The site on this PqqD family protein from Actinomycetes poses a mixed chemical problem. A strand offers backbone hydrogen bonds, while the helices beside it present hydrophobic side chains bordered by both acidic and basic groups. A binder, here a nanobody, has to accommodate all of these in a small space. Every structure and outcome below is a computational prediction, untested by experiment.

Target: MYSLSKAITWNDVDDGAVILVHGTGEYLHIDSATCYAVQRLVNGSTLSQLIDELSKRYQEVTPEQLYSDYEDVLRILVGKGILEELQ

Starting nanobody: QVQLQESGGGLVQPGGSLRLSCAASGSTSSIIQRGWYRQAPGKQREQVATIASGGRTNYADSVKGRFTISRDNAKNTVYLQMNSLKPEDTAVYYCNAISLLHPGIKEDSWGQGTQVTVSS

Here is the predicted structure of the unmutated complex.
Amino acid sequence: MYSLSKAITWNDVDDGAVILVHGTGEYLHIDSATCYAVQRLVNGSTLSQLIDELSKRYQEVTPEQLYSDYEDVLRILVGKGILEELQ
Amino acid sequence: QVQLQESGGGLVQPGGSLRLSCAASGSTSSIIQRGWYRQAPGKQREQVATIASGGRTNYADSVKGRFTISRDNAKNTVYLQMNSLKPEDTAVYYCNAISLLHPGIKEDSWGQGTQVTVSS
Repeated sequence: MYSLSKAITWNDVDDGAVILVHGTGEYLHIDSATCYAVQRLVNGSTLSQLIDELSKRYQEVTPEQLYSDYEDVLRILVGKGILEELQ
Repeated sequence: QVQLQESGGGLVQPGGSLRLSCAASGSTSSIIQRGWYRQAPGKQREQVATIASGGRTNYADSVKGRFTISRDNAKNTVYLQMNSLKPEDTAVYYCNAISLLHPGIKEDSWGQGTQVTVSS
């Protein structure tokens, strides 16, 4: 379970989103696929549920590869203070 | 987590030259592009020159033939050689780095800027 940090500004753009991290002044661009994943996870989907859905879309990647990939994404976004992991 | 430090700005006469430097430190292994941008008072920041990690360069039309971007990878430094300077080149020059943190996640890092003033 995740939530968006209140210390950021999220702006949707044509190819994803641009995120301003207030404390550092850093800007991140995330693509549309990453935006979708974030939206699902902050709206209550588990990582396993997200991977199950994505596995139906992406036939070239195993579910294990997807899980590892999105774990890395989440770790980066939490480390940048964009996402907060909830219990 | 990339820190950028510009240097080399100053006051120069029209027709003169300056060389800007931008040293990068921190998490530099993920950088895929370096660049120079400028902002004159009352104007939006505009791209001046970029260099990709593979070496491909791009220039704004207003500086083609006069400015050259280059790099020294051993020093994590990019340069902007500015020749035939004109008063309209007067601006704060910012260096930029784009880092690819993960497929689909990019981060822009900016220096604090260095003033270039072209005036007689």

Numbering is sequential along each chain: residues named from 96 upward are the binder's, and lower numbers are the target's. The binder's CDR3 loop pairs with the target strand at Tyr27, His29 and Asp31. Each design is compared with the template, the best sequence so far.

## Design 1

The mutations are p.Pro103Gln, p.Gly104Ile and p.Glu107Asn. Pro103 grazes Thr34, Gly104 bonds backbone to backbone with Asp31, and Glu107 touches Leu28 and forms a salt bridge with Lys80, close to the like-charged Glu26. Predicted binding is reduced. No reliable pose emerges, so the cause cannot be traced.

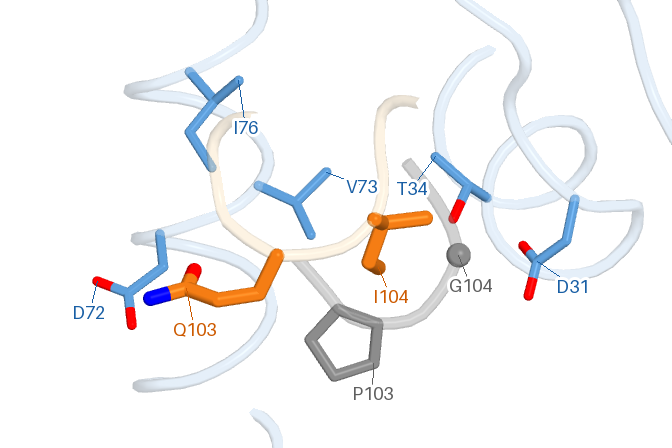
p.Gly104Ile and p.Pro103Gln overlaid on the template's pose near Asp31 and Thr34, with old side chains gray, new ones orange and target residues blue. Throughout, dashed lines are the polar contacts of just the one model drawn; the text goes by what most predictions agree on, which may be fewer bonds.

## Design 2

p.Gly104Trp enlarges the residue paired with Asp31, and p.Ile105Val shortens one nestled against Ile30, Val73 and Leu77. The design scores below the template. Its placement is uncertain, though valine may fill the hydrophobic patch less well.

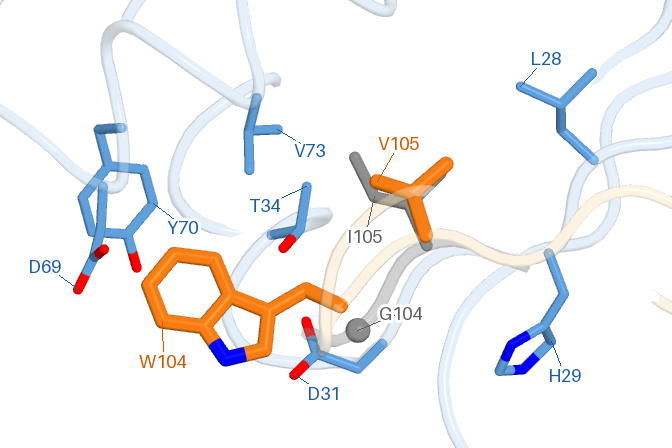
p.Ile105Val and p.Gly104Trp near Leu28, Asp31 and Val73.

## Design 3

Leu101, resting on Ile76, takes p.Leu101Val, while p.Gly104Arg adds a positive charge opposite Asp31. The pair is predicted to diminish binding. Without a dependable pose, it is unclear whether the arginine reaches the acid.

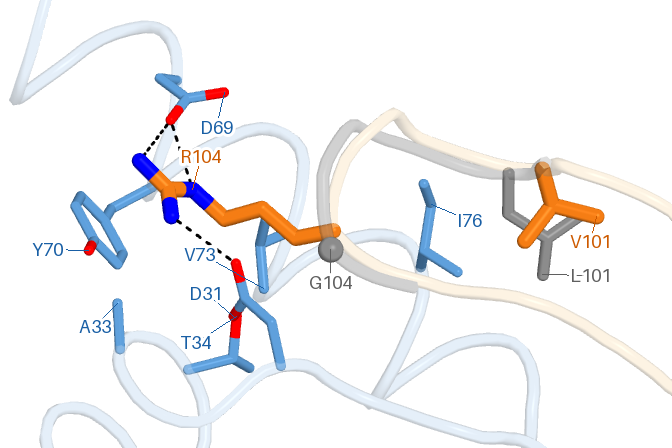
p.Gly104Arg and p.Leu101Val near Asp31, Asp69 and Ile76.

## Design 4

p.Pro103Val replaces the proline skimming Thr34, and p.Glu107Asp shortens the acid paired with Lys80. This is a poorer predicted binder, again with an unresolved pose. Aspartate might reach Lys80 less easily while still repelling Glu26.

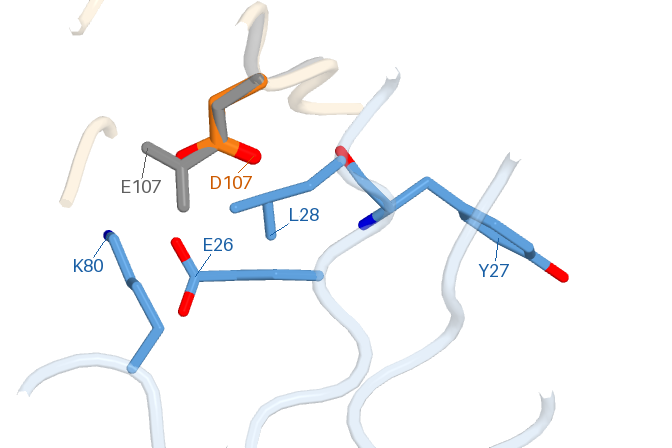
p.Glu107Asp beside Glu26, Leu28 and Lys80.

## Design 5

p.Ile105Phe puts a ring in place of the side chain contacting Ile30, Val73 and Leu77; p.Asp108Ile alters the backbone partner of Tyr27. Together they are predicted to be damaging. The docking is too uncertain to interpret, although phenylalanine may be the wrong shape for the patch.

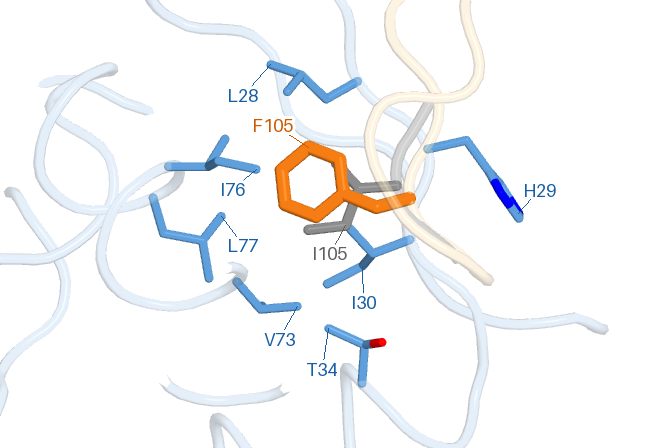
p.Ile105Phe among Ile30, Val73, Ile76 and Leu77.

## Design 6

p.Pro103Arg comes with p.Lys106Thr. The proline has only its faint contact with Thr34, and the lysine pairs with His29 through its backbone. Predicted binding is greatly improved, and both mutations enter the template.

Arg103 forms a salt bridge with Asp69, Thr106 keeps the His29 bond, and Glu107 now lies against Glu26. The new charge pair is a plausible cause, but threonine's preference for strand conformations could also help.

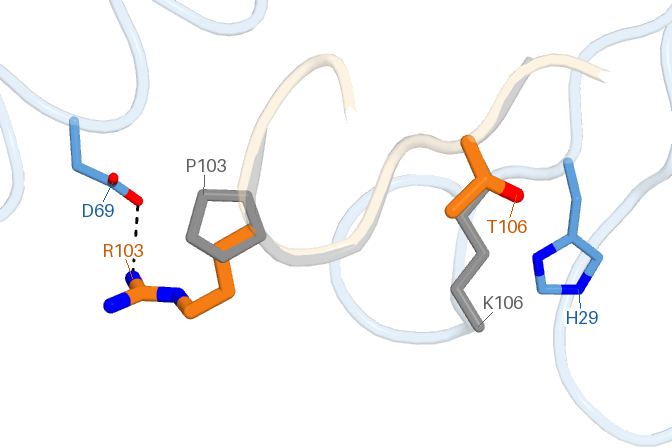
p.Lys106Thr and p.Pro103Arg with His29 and Asp69.

## Design 7

Here p.Ser99Thr, p.Glu107Gln and p.Asp108Gly are combined. Ser99 has no lasting target contact, Glu107 sits between Glu26 and Lys80, and Asp108 bonds to the Tyr27 backbone. The set is predicted to boost binding and is carried forward.

Gln107 hydrogen-bonds to Lys80 and leans on Leu28. Gly108 retains the backbone bond, framework residue Trp110 settles against Tyr27, and Thr99 makes no steady contact. Removing acids near Glu26 probably eases repulsion, though no mutation is tested alone.

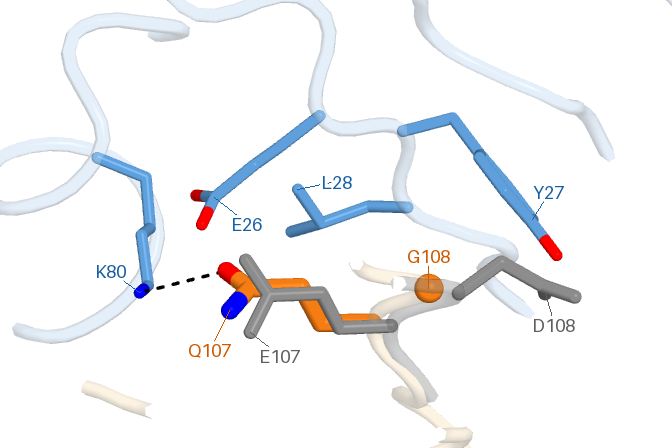
p.Glu107Gln and p.Asp108Gly near Glu26, Tyr27, Leu28 and Lys80.

## Design 8

p.Ile98Leu changes a residue that brushes Tyr27, and p.Thr106Asn changes the backbone partner of His29. The result scores far below the template. Yet Leu98 still brushes Tyr27, Asn106 adds a hydrogen bond to His29, and Ile105 gains contact with Ile76 and Leu77. These contacts do not explain the drop.

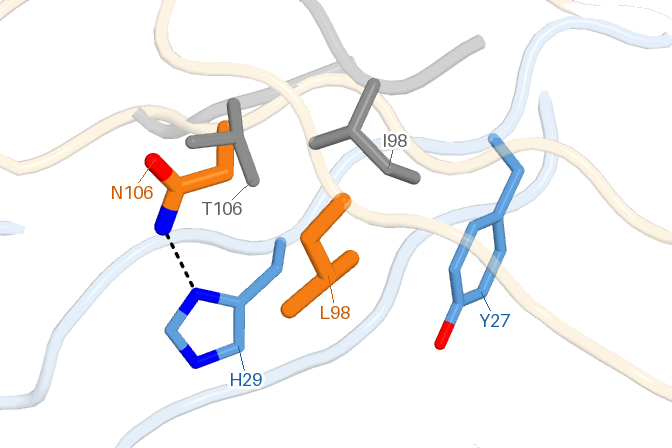
p.Thr106Asn and p.Ile98Leu with His29 and Tyr27.

## Design 9

The glycines paired with Asp31 and Tyr27 receive p.Gly104Tyr and p.Gly108Asn, respectively. Predicted binding is sharply reduced. Both backbone bonds survive, and Tyr104 spreads across Asp31, Asp69, Tyr70 and Val73, hydrogen-bonding to Asp69. However, Trp110 leaves Tyr27. That loss, or the cost of covering acids with a neutral ring, may contribute.

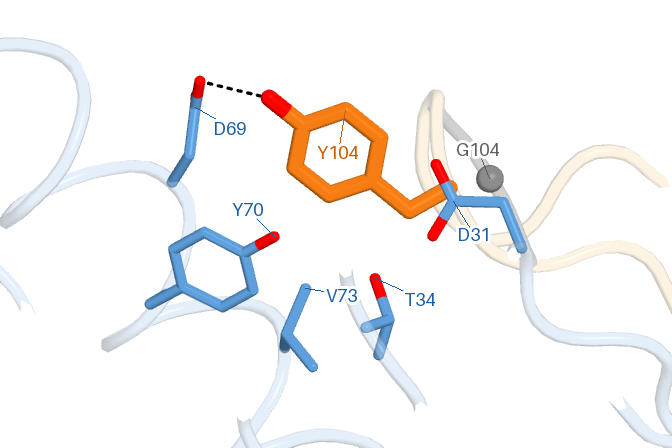
p.Gly104Tyr among Asp31, Asp69, Tyr70 and Val73.

## Design 10

This design carries p.Leu101Ile, p.Thr106Arg and p.Ser109Asp. Leu101 lies against Leu28 and Ile76, Thr106 pairs with His29, and Ser109 just reaches Glu26. Predicted binding is essentially unchanged, and the template stays.

Ile101 makes lighter contacts, Asp109 grazes Tyr27, and Gln107 slips off Leu28. Arg106 preserves the backbone bond, suggesting that threonine is not essential there.

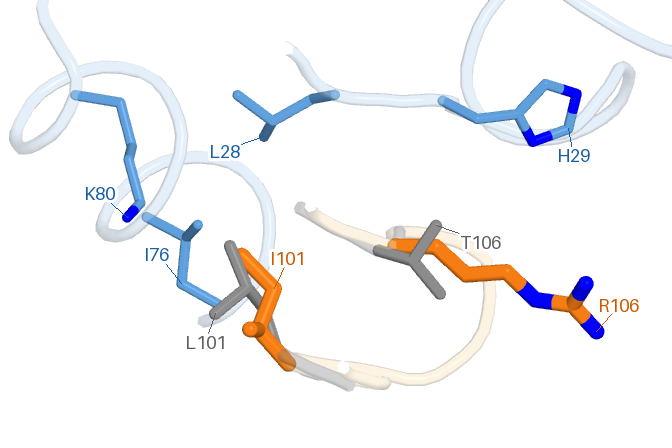
p.Thr106Arg and p.Leu101Ile near His29, Leu28 and Ile76.

## Design 11

p.Ile98Tyr and p.Gln107Phe introduce aromatic rings where isoleucine skims Tyr27 and glutamine engages Leu28 and Lys80. They are predicted to diminish binding severely. No trustworthy pose results, but phenylalanine cannot supply glutamine's hydrogen bond to Lys80, which may matter.

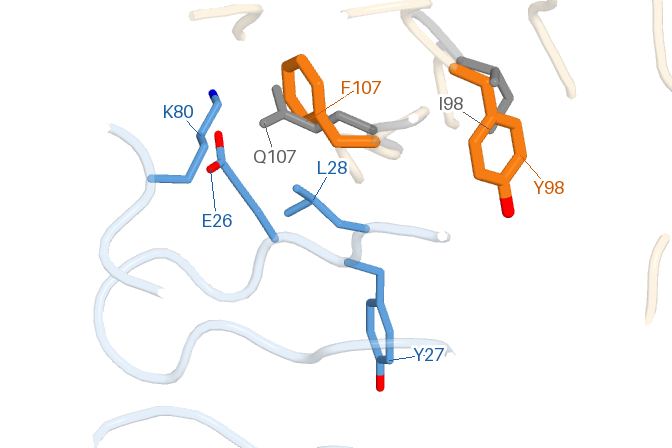
p.Gln107Phe and p.Ile98Tyr near Tyr27, Leu28 and Lys80.

## Design 12

p.Leu101Glu puts an acid in place of the leucine on Leu28 and Ile76, and p.Gly108Arg adds a base opposite Tyr27. The design is a poorer predicted binder. Glu101 trades the hydrophobic contacts for a salt bridge with Lys80; Arg108 keeps the backbone bond, but Trp110 loses Tyr27. An exposed charge pair may be poor compensation for nonpolar packing.

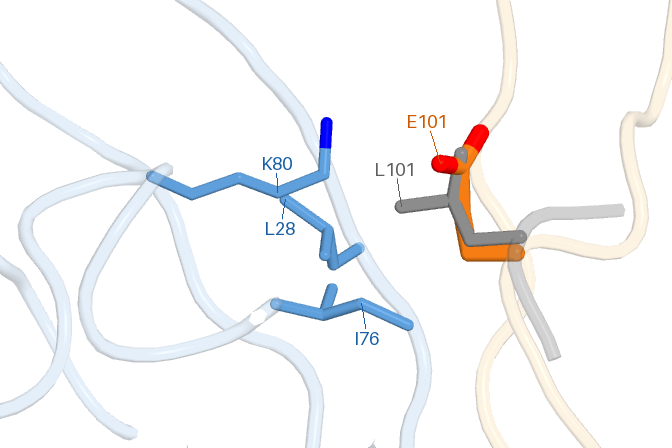
p.Leu101Glu with Leu28, Ile76 and Lys80.

## Design 13

p.Leu101Ile returns at the Leu28 and Ile76 contact, now with p.Gly108Leu opposite Tyr27. The pair is predicted to be tolerated, scoring about level with the template, which is retained.

Ile101 holds Ile76, Leu108 keeps the backbone bond, and Ile105 gains Leu77. Gln107 loses Leu28 and Trp110 loses Tyr27, so the tryptophan contact alone is unlikely to explain the declines in designs 9 and 12.

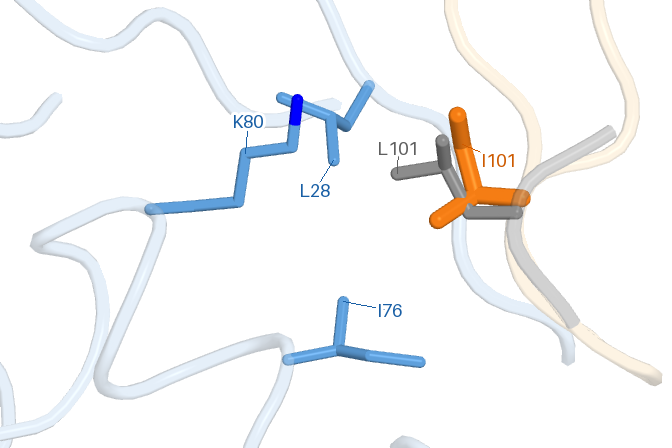
p.Leu101Ile beside Leu28, Ile76 and Lys80.

## Design 14

p.Leu101Trp enlarges the side chain on Leu28 and Ile76, while p.Gly104Ala adds a methyl opposite Asp31. Predicted binding falls steeply. Trp101 lies against Ile76 and Lys80, Ala104 keeps the backbone bond, and Ile105 gains Leu28, Ile76 and Leu77. The indole may be too bulky, though the contacts show no clear defect.

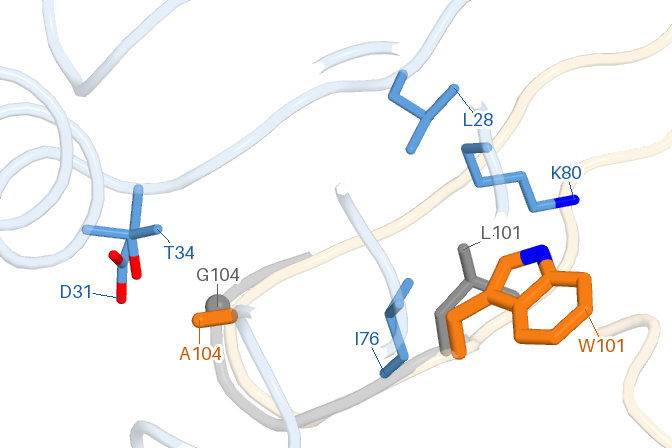
p.Gly104Ala and p.Leu101Trp near Asp31, Ile76 and Lys80.

## Design 15

p.Leu100Arg replaces a residue with no stable target contact, and p.Gly104Lys replaces the backbone partner of Asp31. The combination is predicted to be advantageous and becomes the template.

Lys104 keeps the backbone bond, lays its chain along Tyr70 and Val73, and forms a salt bridge with Asp31. A slender side chain with a charged tip seems suited to this partly nonpolar, partly acidic spot. Arg100 makes no steady contact, but could help by adding positive charge near an acidic target. Ile105 gains the same contacts as in design 14, so those alone cannot account for the improvement.

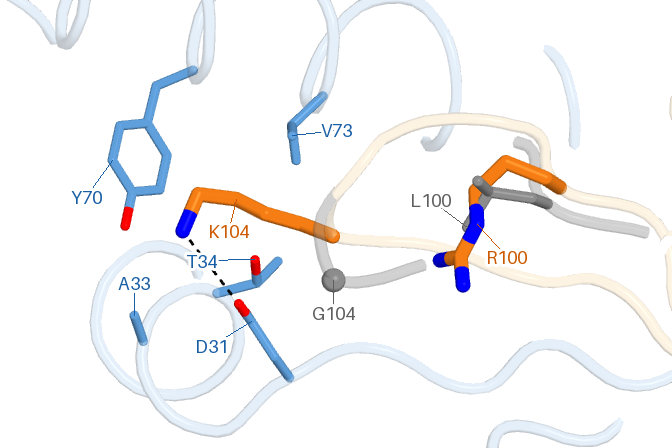
p.Gly104Lys and p.Leu100Arg, with Asp31, Tyr70 and Val73.

## Design 16

The mutations are p.Ile105Leu, p.Thr106Asp and p.Gly108Ala. Ile105 contacts Leu28, Ile30, Val73, Ile76 and Leu77, while the other two pair with His29 and Tyr27. The trio is predicted to be highly damaging.

The backbone bonds persist, but Leu105 misses Leu28 and Val73, His102 leaves Ile76, and Asn96 loses a hydrogen bond to Tyr27. A poorer fit at 105 and an added acid near the target's acidic strand are both possible causes.

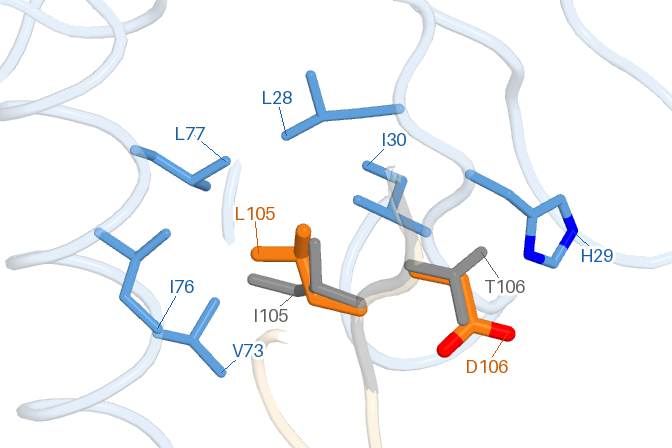
p.Ile105Leu and p.Thr106Asp near Leu28, His29, Ile30 and Val73.

## Design 17

p.Leu101Trp, at the Ile76 contact, is paired with p.Ser109Ile, which replaces a serine now hydrogen-bonded to Glu26. The design scores well below the template. Trp101 again meets Ile76 and Lys80, Ile109 finds no steady partner, and Ile105 loses Leu28. Both designs with Trp101 fare badly, which casts suspicion on its bulk, although the lost Glu26 bond may also count.

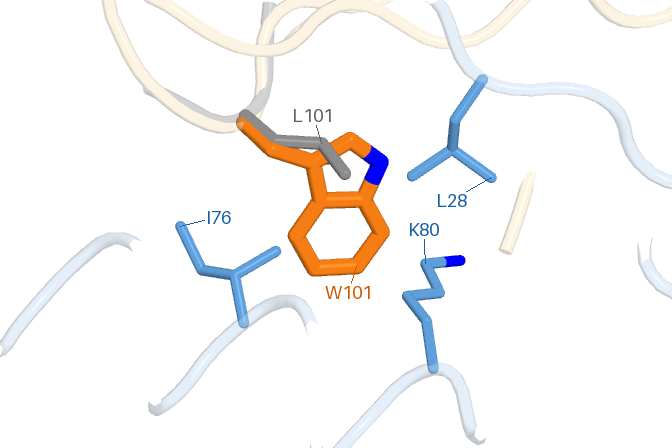
p.Leu101Trp against Leu28, Ile76 and Lys80.

## The resulting sequence

Design 15 is the best overall, a far better predicted binder than the start, with a confidently modelled interface. It carries p.Ser99Thr, p.Leu100Arg, p.Pro103Arg, p.Gly104Lys, p.Lys106Thr, p.Glu107Gln and p.Asp108Gly.

Final nanobody: QVQLQESGGGLVQPGGSLRLSCAASGSTSSIIQRGWYRQAPGKQREQVATIASGGRTNYADSVKGRFTISRDNAKNTVYLQMNSLKPEDTAVYYCNAITRLHRKITQGSWGQGTQVTVSS

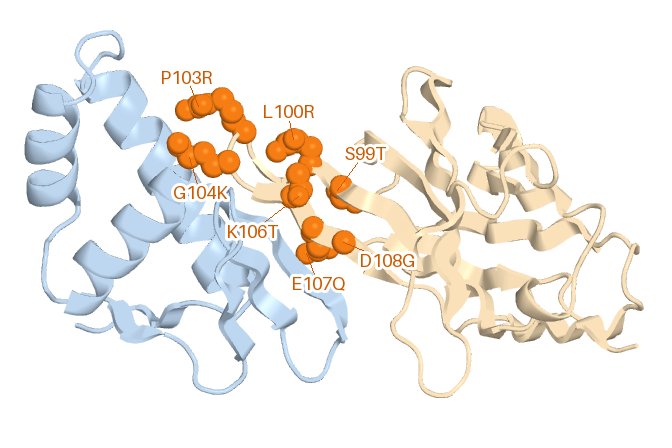
The final complex, with the target pale blue, the binder pale orange and side chains that differ from the start as orange spheres.

## What the target wants

The predictions favor a CDR3 whose backbone at 104, 106 and 108 pairs with Asp31, His29 and Tyr27. Threonine or arginine appears acceptable at 106, and glycine or leucine at 108. Ile105 occupies the hydrophobic center, supported on the helix by His102 and by leucine or isoleucine at 101.

Around that center, they favor Arg103 facing Asp69, Lys104 facing Asp31, and neutral Gln107 bridging Glu26 and Lys80. Ser109 adds a hydrogen bond to Glu26, while Asn96, Ile98 and Trp110 gather around Tyr27.

They argue against replacing Ile105, placing aromatics at 101, 104 or 107, using acids at 101, 106 or 107, and assuming that extra contacts will improve predicted binding. Even a suitable charge is no guarantee, as the design with Arg104 shows. Because the mutations always come in groups, each single-position preference remains an inference.